Mutating a nanobody against Hfq from Athalassotoga saccharophila

The surface this nanobody covers on the RNA-binding protein Hfq, from Athalassotoga saccharophila, is a patch of beta strands with neighboring loops and a short helical stretch near the C-terminus. It mixes acidic, basic and hydrophobic side chains. Every structure and binding effect described here comes from computation, and none from measurement.

Target sequence: MSVQDGMLGILKDKKIEVRVYLVNGVHVDGIVKAFDQYVVFVDDGKQQSIIYKHAISTITPSLMLSLSPDMDKS

Starting nanobody: QVQLVESGGSLVQPGGSLRLSCAASGRTSSINAMGWFRQAPGKEREFVAAINLSSGSTNYADSAKGRFTLSRDNTKNTVYLQMNSLKPDDTAVYYCAARGAALANTRDSFYDYWGQGTQVTVSS

Computed backbone of the complex, before any changes:
């Protein structure tokens, strides 16, 4: 499991709201509802967004993440 | 492009009540949640209450539950914090905050717009 998929999975499972910064400087806030190889699906409580991963610069969680030991596979 | 103006802060006796108002102006269509934070001297700013402006769903800090009620007036983009059973520990500057997302988040760093604050003093 990649670090990216592991972290997105934790954010989705724990329903931790994130701020997703796009490469153009805009951000999208929301809870990760789903993701796959190409996209992240977020819901901000009013609007849903499908965000293409190649447009993402940074994902900032609203809470500190606790990474599992098996995510250390790099 | 969003301005927030708080009002209603005052000196009150313990056990008293106070109603704070926050009016949003400017590009108000860009905000979907509003809330209240407070900061006492020498302490970190802490969450009090927030509301999803679309659904009306509210979120309260444990210190506010049962005593404070957050409500809204969508036609004027105004929220109200009704504070009952006030205690000296409630003394603080109360700040209105707003954000683009609708979730009533408890973290101040997720709020994009802030008012200048209104002082609430509960004297013992």
């Amino acid at each position: 499991m990649s670090v990216q998929d592991g972290m997105l999975g934790i954010l989705k499972d724990k329903k931790i709201e994130v701020r997703v910064y796009l490469v153009n400087g805009v951000h999208v806030d929301g809870i990760v509802k789903a993701f796959d190889q190409y996209v992240v699906f977020v819901d901000d409580g009013k609007q849903q967004s499908i965000i293409y991963k190649h447009a993402i610069s940074t994902i900032t969680p609203s809470l500190m993440l606790s990474l599992s030991p098996d995510m250390d596979k790099s | 492009q969003v301005q927030l103006v708080e009002s209603g802060g005052s000196l009150v006796q313990p056990g008293g009540s106070l109603r704070l108002s926050c009016a949003a102006s400017g590009r108000t269509s860009s905000i979907n949640a509003m809330g209240w934070f407070r900061q006492a001297p020498g302490k970190e700013r802490e969450f009090v209450a927030a509301i999803n402006l679309s659904s009306g769903s509210t979120n309260y800090a444990d210190s506010a539950k049962g005593r404070f009620t957050l409500s809204r007036d969508n036609t004027k983009n105004t929220v109200y914090l009704q504070m009952n059973s006030l205690k000296p520990d409630d003394t603080a500057v109360y700040y209105c905050a707003a954000r683009g997302a609708a979730l009533a988040n408890t973290r101040d760093s997720f709020y994009d717009y802030w008012g200048q604050g209104t002082q609430v003093t509960v004297s013992s």

Residues are numbered sequentially along each chain, not by an antibody scheme. Each round mutates the baseline, the best design so far, within its binding loops, CDR1, CDR2 and CDR3. Mutated residues always belong to the nanobody.

Round 1 makes L103->M, N105->R, R107->K and F110->G in CDR3. The starting design cannot be placed reliably on Hfq, so the old residues have no known partners. Predicted affinity falls. The variant's placement is also uncertain, leaving no contacts to explain the result.

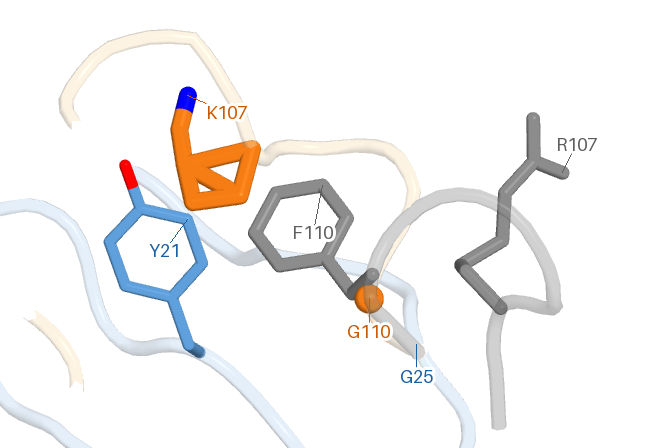
F110->G and R107->K near Hfq Y21 and G25, with the old binder laid onto the new pose, old side chains in gray, new ones in orange and target residues in blue. Here and below, any dashes link polar atoms that lie close in one sampled model; a bond that most other predictions lack is treated as absent in the text.

Round 2 tries R99->Q, N105->R, S109->T and F110->L on the same starting CDR3. This variant is predicted to bind worse. Again no dependable binding geometry emerges, and no single mutation can be blamed.

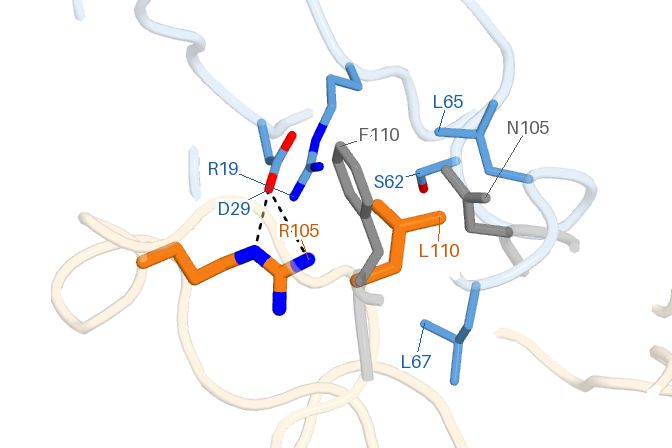
F110->L and N105->R near Hfq R19, D29 and S62, with the old binder overlaid on the new pose.

Round 3 reverses one CDR3 charge with R107->D; the arginine has no assignable contacts. Predicted affinity rises, and the variant becomes the baseline. The nanobody now takes a defined position, with D107 hydrogen bonding to the backbone of Hfq L63. A carboxylate can accept a bond from a backbone NH, as arginine's side chain cannot, which may anchor the loop.

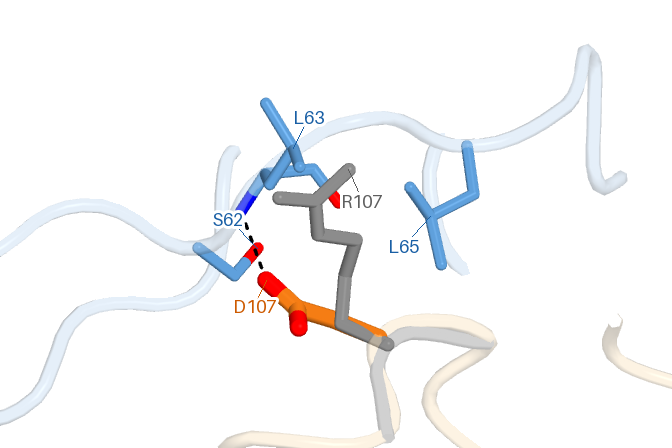
R107->D near Hfq S62, L63 and L65, with the old binder overlaid on the new pose.

Round 4 makes L103->W. The leucine rests against Hfq E17, I31, D44 and G45, and shares a backbone hydrogen bond with D44. The calculation favors the mutation, which is kept. Tryptophan touches the same residues plus Hfq D43, bonding to the D43 backbone instead. Its broad ring and indole NH probably suit this partly hydrophobic, partly polar patch. Other changes may contribute: nanobody R99 escapes the like charge of Hfq R19, although nanobody D112 nears acidic Hfq D29 and CDR2 loses contact with Hfq G45 and K46.

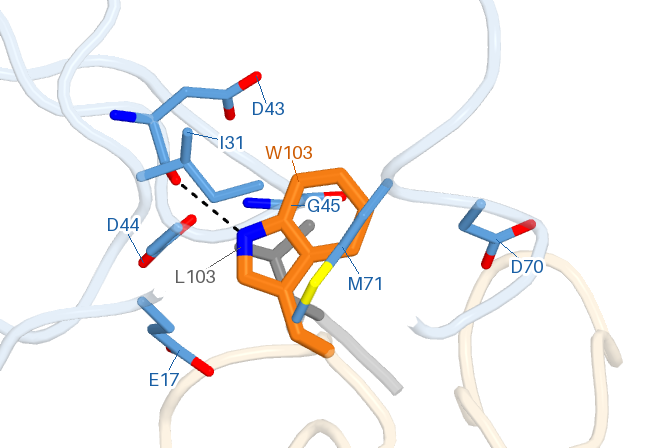
L103->W beside Hfq E17, I31, D43, D44 and G45.

In round 5, F110->S replaces a CDR3 ring that lies against Hfq E17, V18, R19, D29, P61 and S62. Predicted affinity falls sharply, and the nanobody can no longer be placed with confidence. Serine is probably too small and polar to cover that surface.

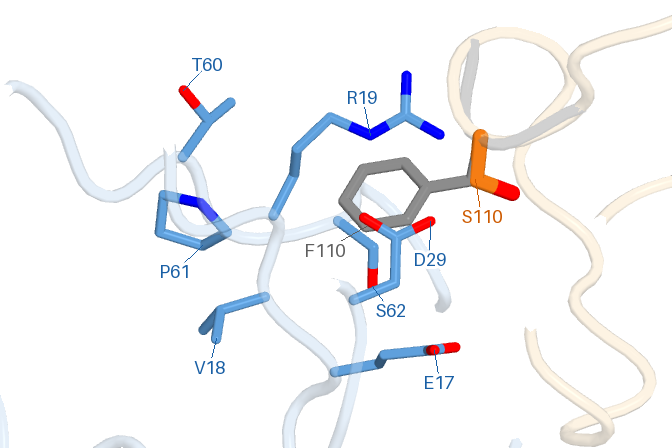
F110->S laid onto the earlier pose, near Hfq V18, R19, P61 and S62.

Round 6 combines N59->D, A102->R, T106->I and F110->V. N59, in CDR2, has no consistent partner; A102 pairs its backbone with that of Hfq D44 and touches G45; T106 grazes Hfq M64; and F110 covers the patch around Hfq V18. The set is strongly disfavored and yields no reliable placement. Losing the ring or crowding the Hfq loop with arginine could each be responsible.

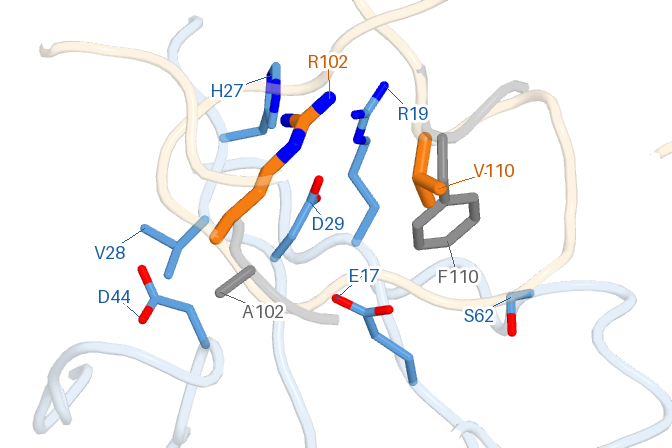
F110->V and A102->R laid onto the earlier pose, near Hfq E17, R19, D29 and D44.

Round 7 adds a hydroxyl in CDR3 with A101->S, where alanine leans on Hfq D44. Predicted affinity is essentially unchanged, so the baseline stays. Serine hydrogen bonds to Hfq E17 and the D44 backbone, but these bonds may only repay the cost of pulling polar groups out of water.

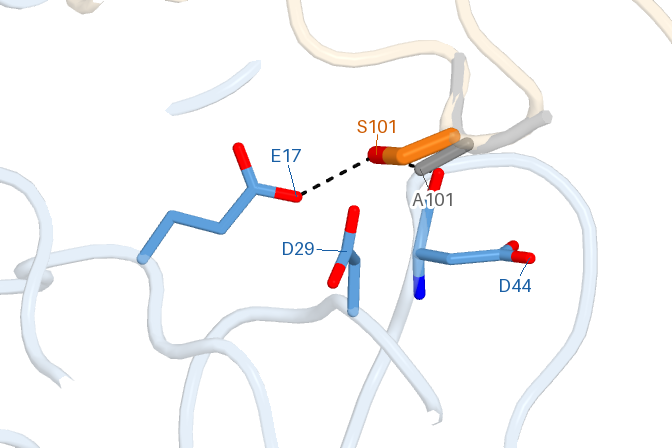
A101->S beside Hfq E17, D29 and D44.

Round 8 makes T106->S, trimming a residue that only brushes Hfq M64. The variant is predicted to bind about as well and is not kept. S106 bonds to the backbone of Hfq L65, and nanobody N105 gains a bond to Hfq S62. Extra hydrogen bonds in a model need not bring a net gain.

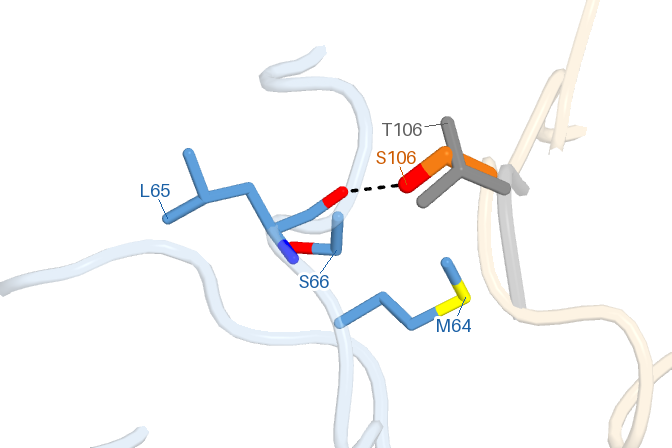
T106->S beside Hfq M64, L65 and S66.

Round 9 tries D107->F. The aspartate touches Hfq S62 and L63 and bonds to the L63 backbone. The mutation is predicted to destabilize the complex greatly. Phenylalanine touches both residues but cannot make the bond, suggesting that this position needs an acceptor more than it needs bulk.

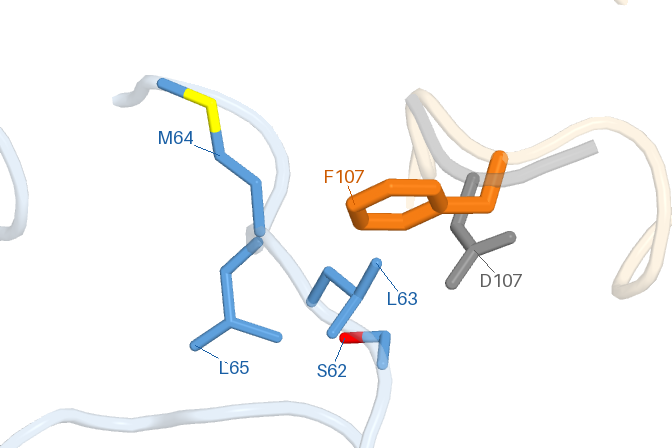
D107->F beside Hfq S62, L63, M64 and L65.

In round 10, N105->I replaces an amide that hydrogen bonds to Hfq E17 and rests on M64. Predicted affinity falls. Isoleucine contacts Hfq E17 and S66 without bonding to them. Nearby, nanobody T106 bonds to the Hfq L65 backbone, while D107 bonds to Hfq S62 and shifts its packing from L63 to M64. These adjustments apparently fail to compensate for depriving E17 of a polar partner.

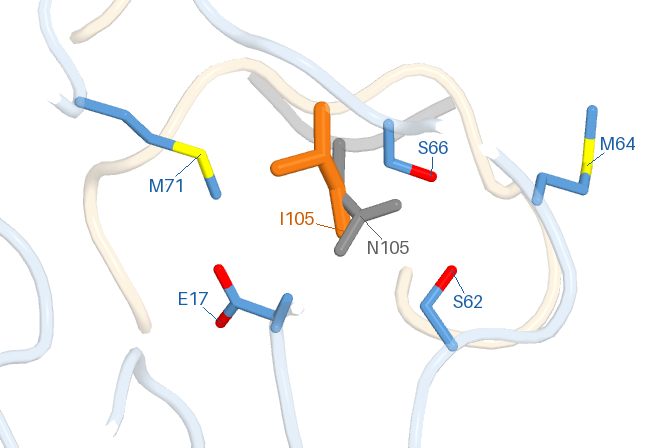
N105->I beside Hfq E17, S62, M64 and S66.

Round 11 makes S57->R, T58->W and N59->L in CDR2, with S109->D in CDR3. The CDR2 residues have no lasting contacts, while the S109 backbone bonds to Hfq R19. The variant is predicted to bind much worse. The nanobody shifts, and although the backbone bond survives, R57 and W58 now press against Hfq K73. Repulsion between arginine and lysine is a plausible cause, but it is not tested alone.

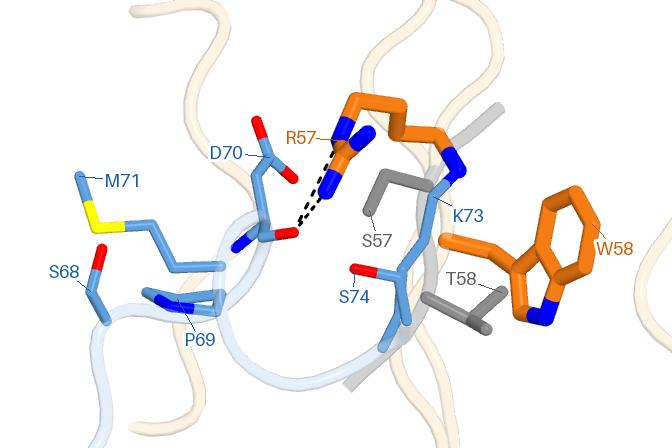
S57->R and T58->W near Hfq D70, M71 and K73.

Round 12 combines I31->W and N32->G in CDR1 with A101->S and A104->L in CDR3. Nanobody I31 and A104 have no regular partners, N32 bonds to Hfq K46, and A101 touches Hfq D44. The set is predicted to stabilize the complex, and all four mutations enter the baseline. S101 again bonds to Hfq E17 and the D44 backbone. W31 and G32 only skim Hfq K46, as L104 does Hfq S68. Elsewhere, the backbones of nanobody S30 and G100 gain bonds to K46, and N105 bonds to Hfq S62 as D107 stops packing there. Since A101->S alone was neutral, the gain probably needs some of the other mutations, perhaps to settle the loops around K46.

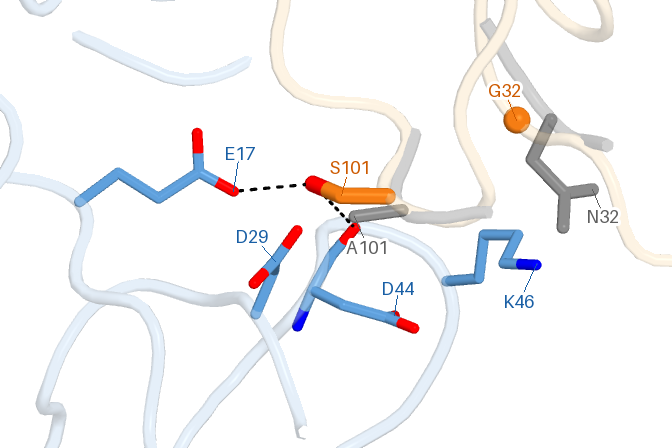
A101->S and N32->G beside Hfq E17, D29, D44 and K46.

Round 13 makes R99->Y, where the arginine forms salt bridges with Hfq E17 and D29. The calculation strongly disfavors it. Tyrosine lies against E17 and hydrogen bonds to it, but a neutral ring presumably cannot replace a positive charge shared between two carboxylates.

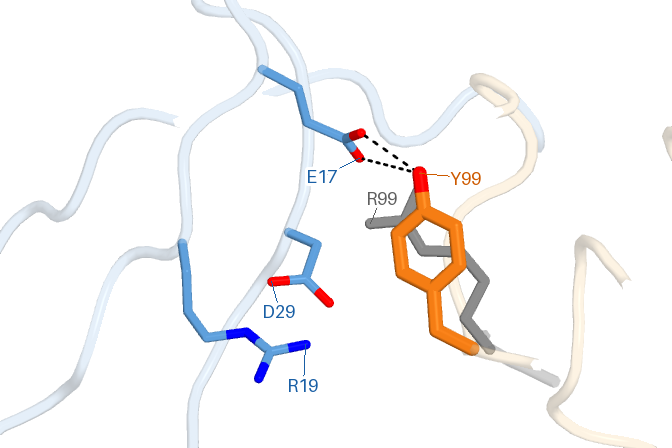
R99->Y beside Hfq E17, R19 and D29.

Round 14 tries N105->H, with the asparagine now bonded to both Hfq E17 and S62. Predicted affinity falls steeply, and the binding geometry becomes uncertain. Histidine is polar too, so this result and the earlier isoleucine suggest that the site depends on asparagine's shape as well as its polarity.

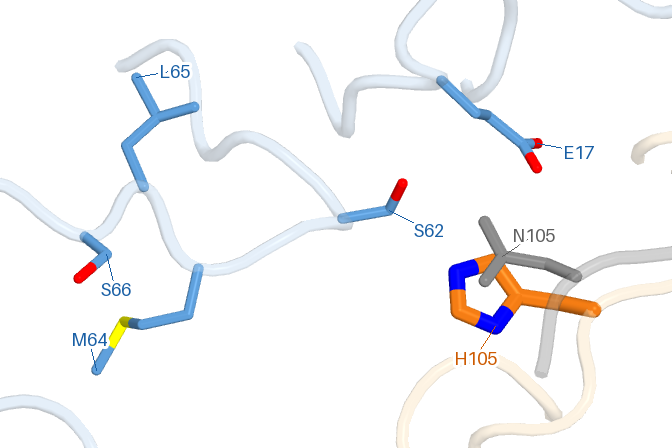
N105->H near Hfq E17, S62 and M64.

Round 15 brings S57->N, S101->V, L104->Y and N105->M. In the baseline, S57 bonds to Hfq D70, S101 to Hfq E17 and D44, and N105 to Hfq E17 and S62, while L104 grazes Hfq S68. The variant is predicted to bind far worse and has no trustworthy placement. Valine and methionine remove two hydrogen bond donors to E17, a likely cause, though the four effects cannot be separated.

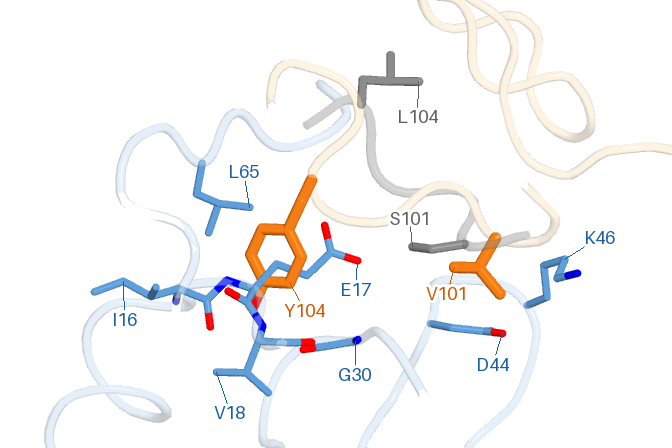
S101->V and L104->Y laid onto the earlier pose, near Hfq E17, D44, K46 and L65.

Round 16 makes W31->I, S54->D, S57->R and W103->F. W31 lightly touches Hfq K46, S54 has no stable partner, and S57 bonds to Hfq D70. W103 covers Hfq E17, I31, D44, G45 and M71 and bonds to the D43 backbone. Together the mutations are predicted to destabilize the complex severely. F103 loses M71 and the D43 bond, R57 holds no contact, and nanobody G100 loses its bond to K46. Contacts at nanobody positions 31 and 54 hardly change, so those scattered losses are the likelier explanation.

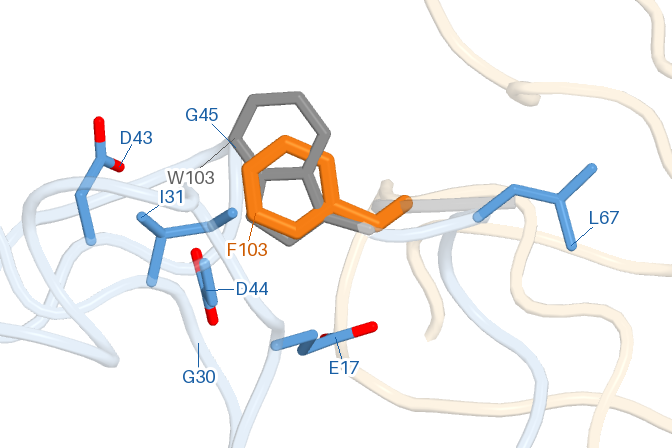
W103->F beside Hfq E17, I31, D43, D44 and G45.

Round 17 combines S57->T, R99->K, F110->S and D112->E. S57 bonds to Hfq D70, R99 bridges Hfq E17 and D29, and F110 covers the patch around Hfq V18. D112 forms a salt bridge with Hfq R19 and bonds to H27, close to the like charge of D29. Predicted affinity falls a long way, with no clear placement left. F110->S was very damaging alone and may suffice here, so little can be said about the three conservative swaps.

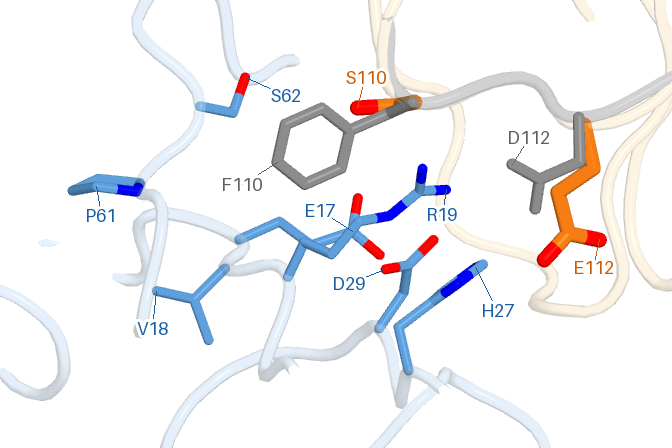
F110->S and D112->E laid onto the earlier pose, near Hfq R19, H27, D29 and P61.

Round 18 makes R99->K, W103->F, N105->Q and F110->V, at four positions that all contact Hfq E17 among their other partners. The combination is heavily disfavored, and the model finds no convincing arrangement. Each swap preserves broad chemical character, which suggests that reach and shape matter in at least some of these places.

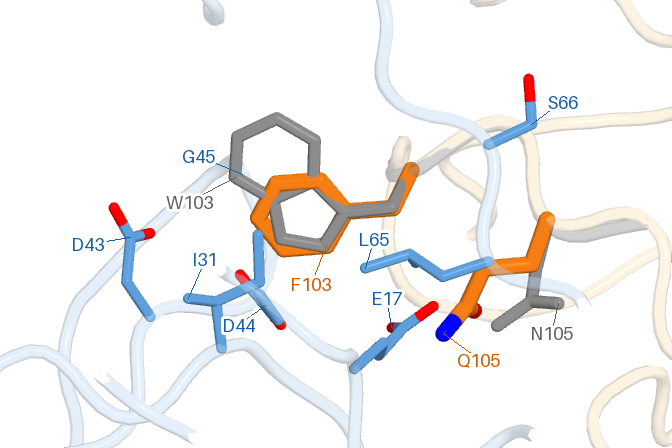
W103->F and N105->Q laid onto the earlier pose, near Hfq E17, I31, D43 and D44.

Round 19 tries T106->L, where threonine makes glancing contact with Hfq M64. Predicted affinity holds about level, and the baseline stays. Leucine finds no consistent partner. As serine was also neutral, this side chain probably contributes little.

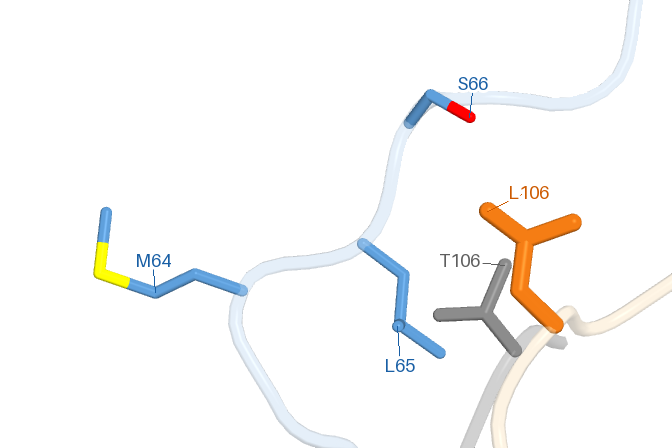
T106->L near Hfq M64, L65 and S66.

The best design is the baseline from round 12, carrying I31->W, N32->G, A101->S, L103->W, A104->L and R107->D. It is predicted to bind far better than the start, although confidence in its modelled interface is only moderate.

Final nanobody: QVQLVESGGSLVQPGGSLRLSCAASGRTSSWGAMGWFRQAPGKEREFVAAINLSSGSTNYADSAKGRFTLSRDNTKNTVYLQMNSLKPDDTAVYYCAARGSAWLNTDDSFYDYWGQGTQVTVSS

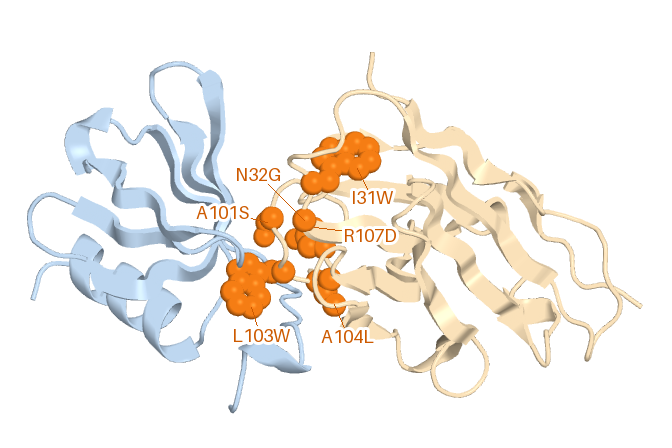
The whole final complex, with Hfq in pale blue, the nanobody in pale orange and side chains that differ from the start as orange spheres.

Against this surface, the predictions favor an interface carried by CDR3, with two aromatic anchors: tryptophan at 103, over Hfq I31 and D43 to G45, and phenylalanine at 110, against Hfq V18, R19 and P61. Around them they favor arginine at 99 for Hfq E17 and D29, asparagine at 105 for Hfq E17 and S62, and aspartate at 107, near the Hfq L63 backbone. Nanobody S57, S101 and D112 add polar contacts, and the nanobody backbone bonds to Hfq R19, D44 and K46, though no round shows a separate benefit for any of these. Position 106 tolerates both serine and leucine.

The predictions disfavor a small polar residue at 110, an aromatic ring in place of the charge at 99 or 107, and isoleucine or histidine at 105. On the weaker evidence of combined mutations, they also argue against a smaller ring at 103 and against arginine at 57, which can end up beside Hfq K73.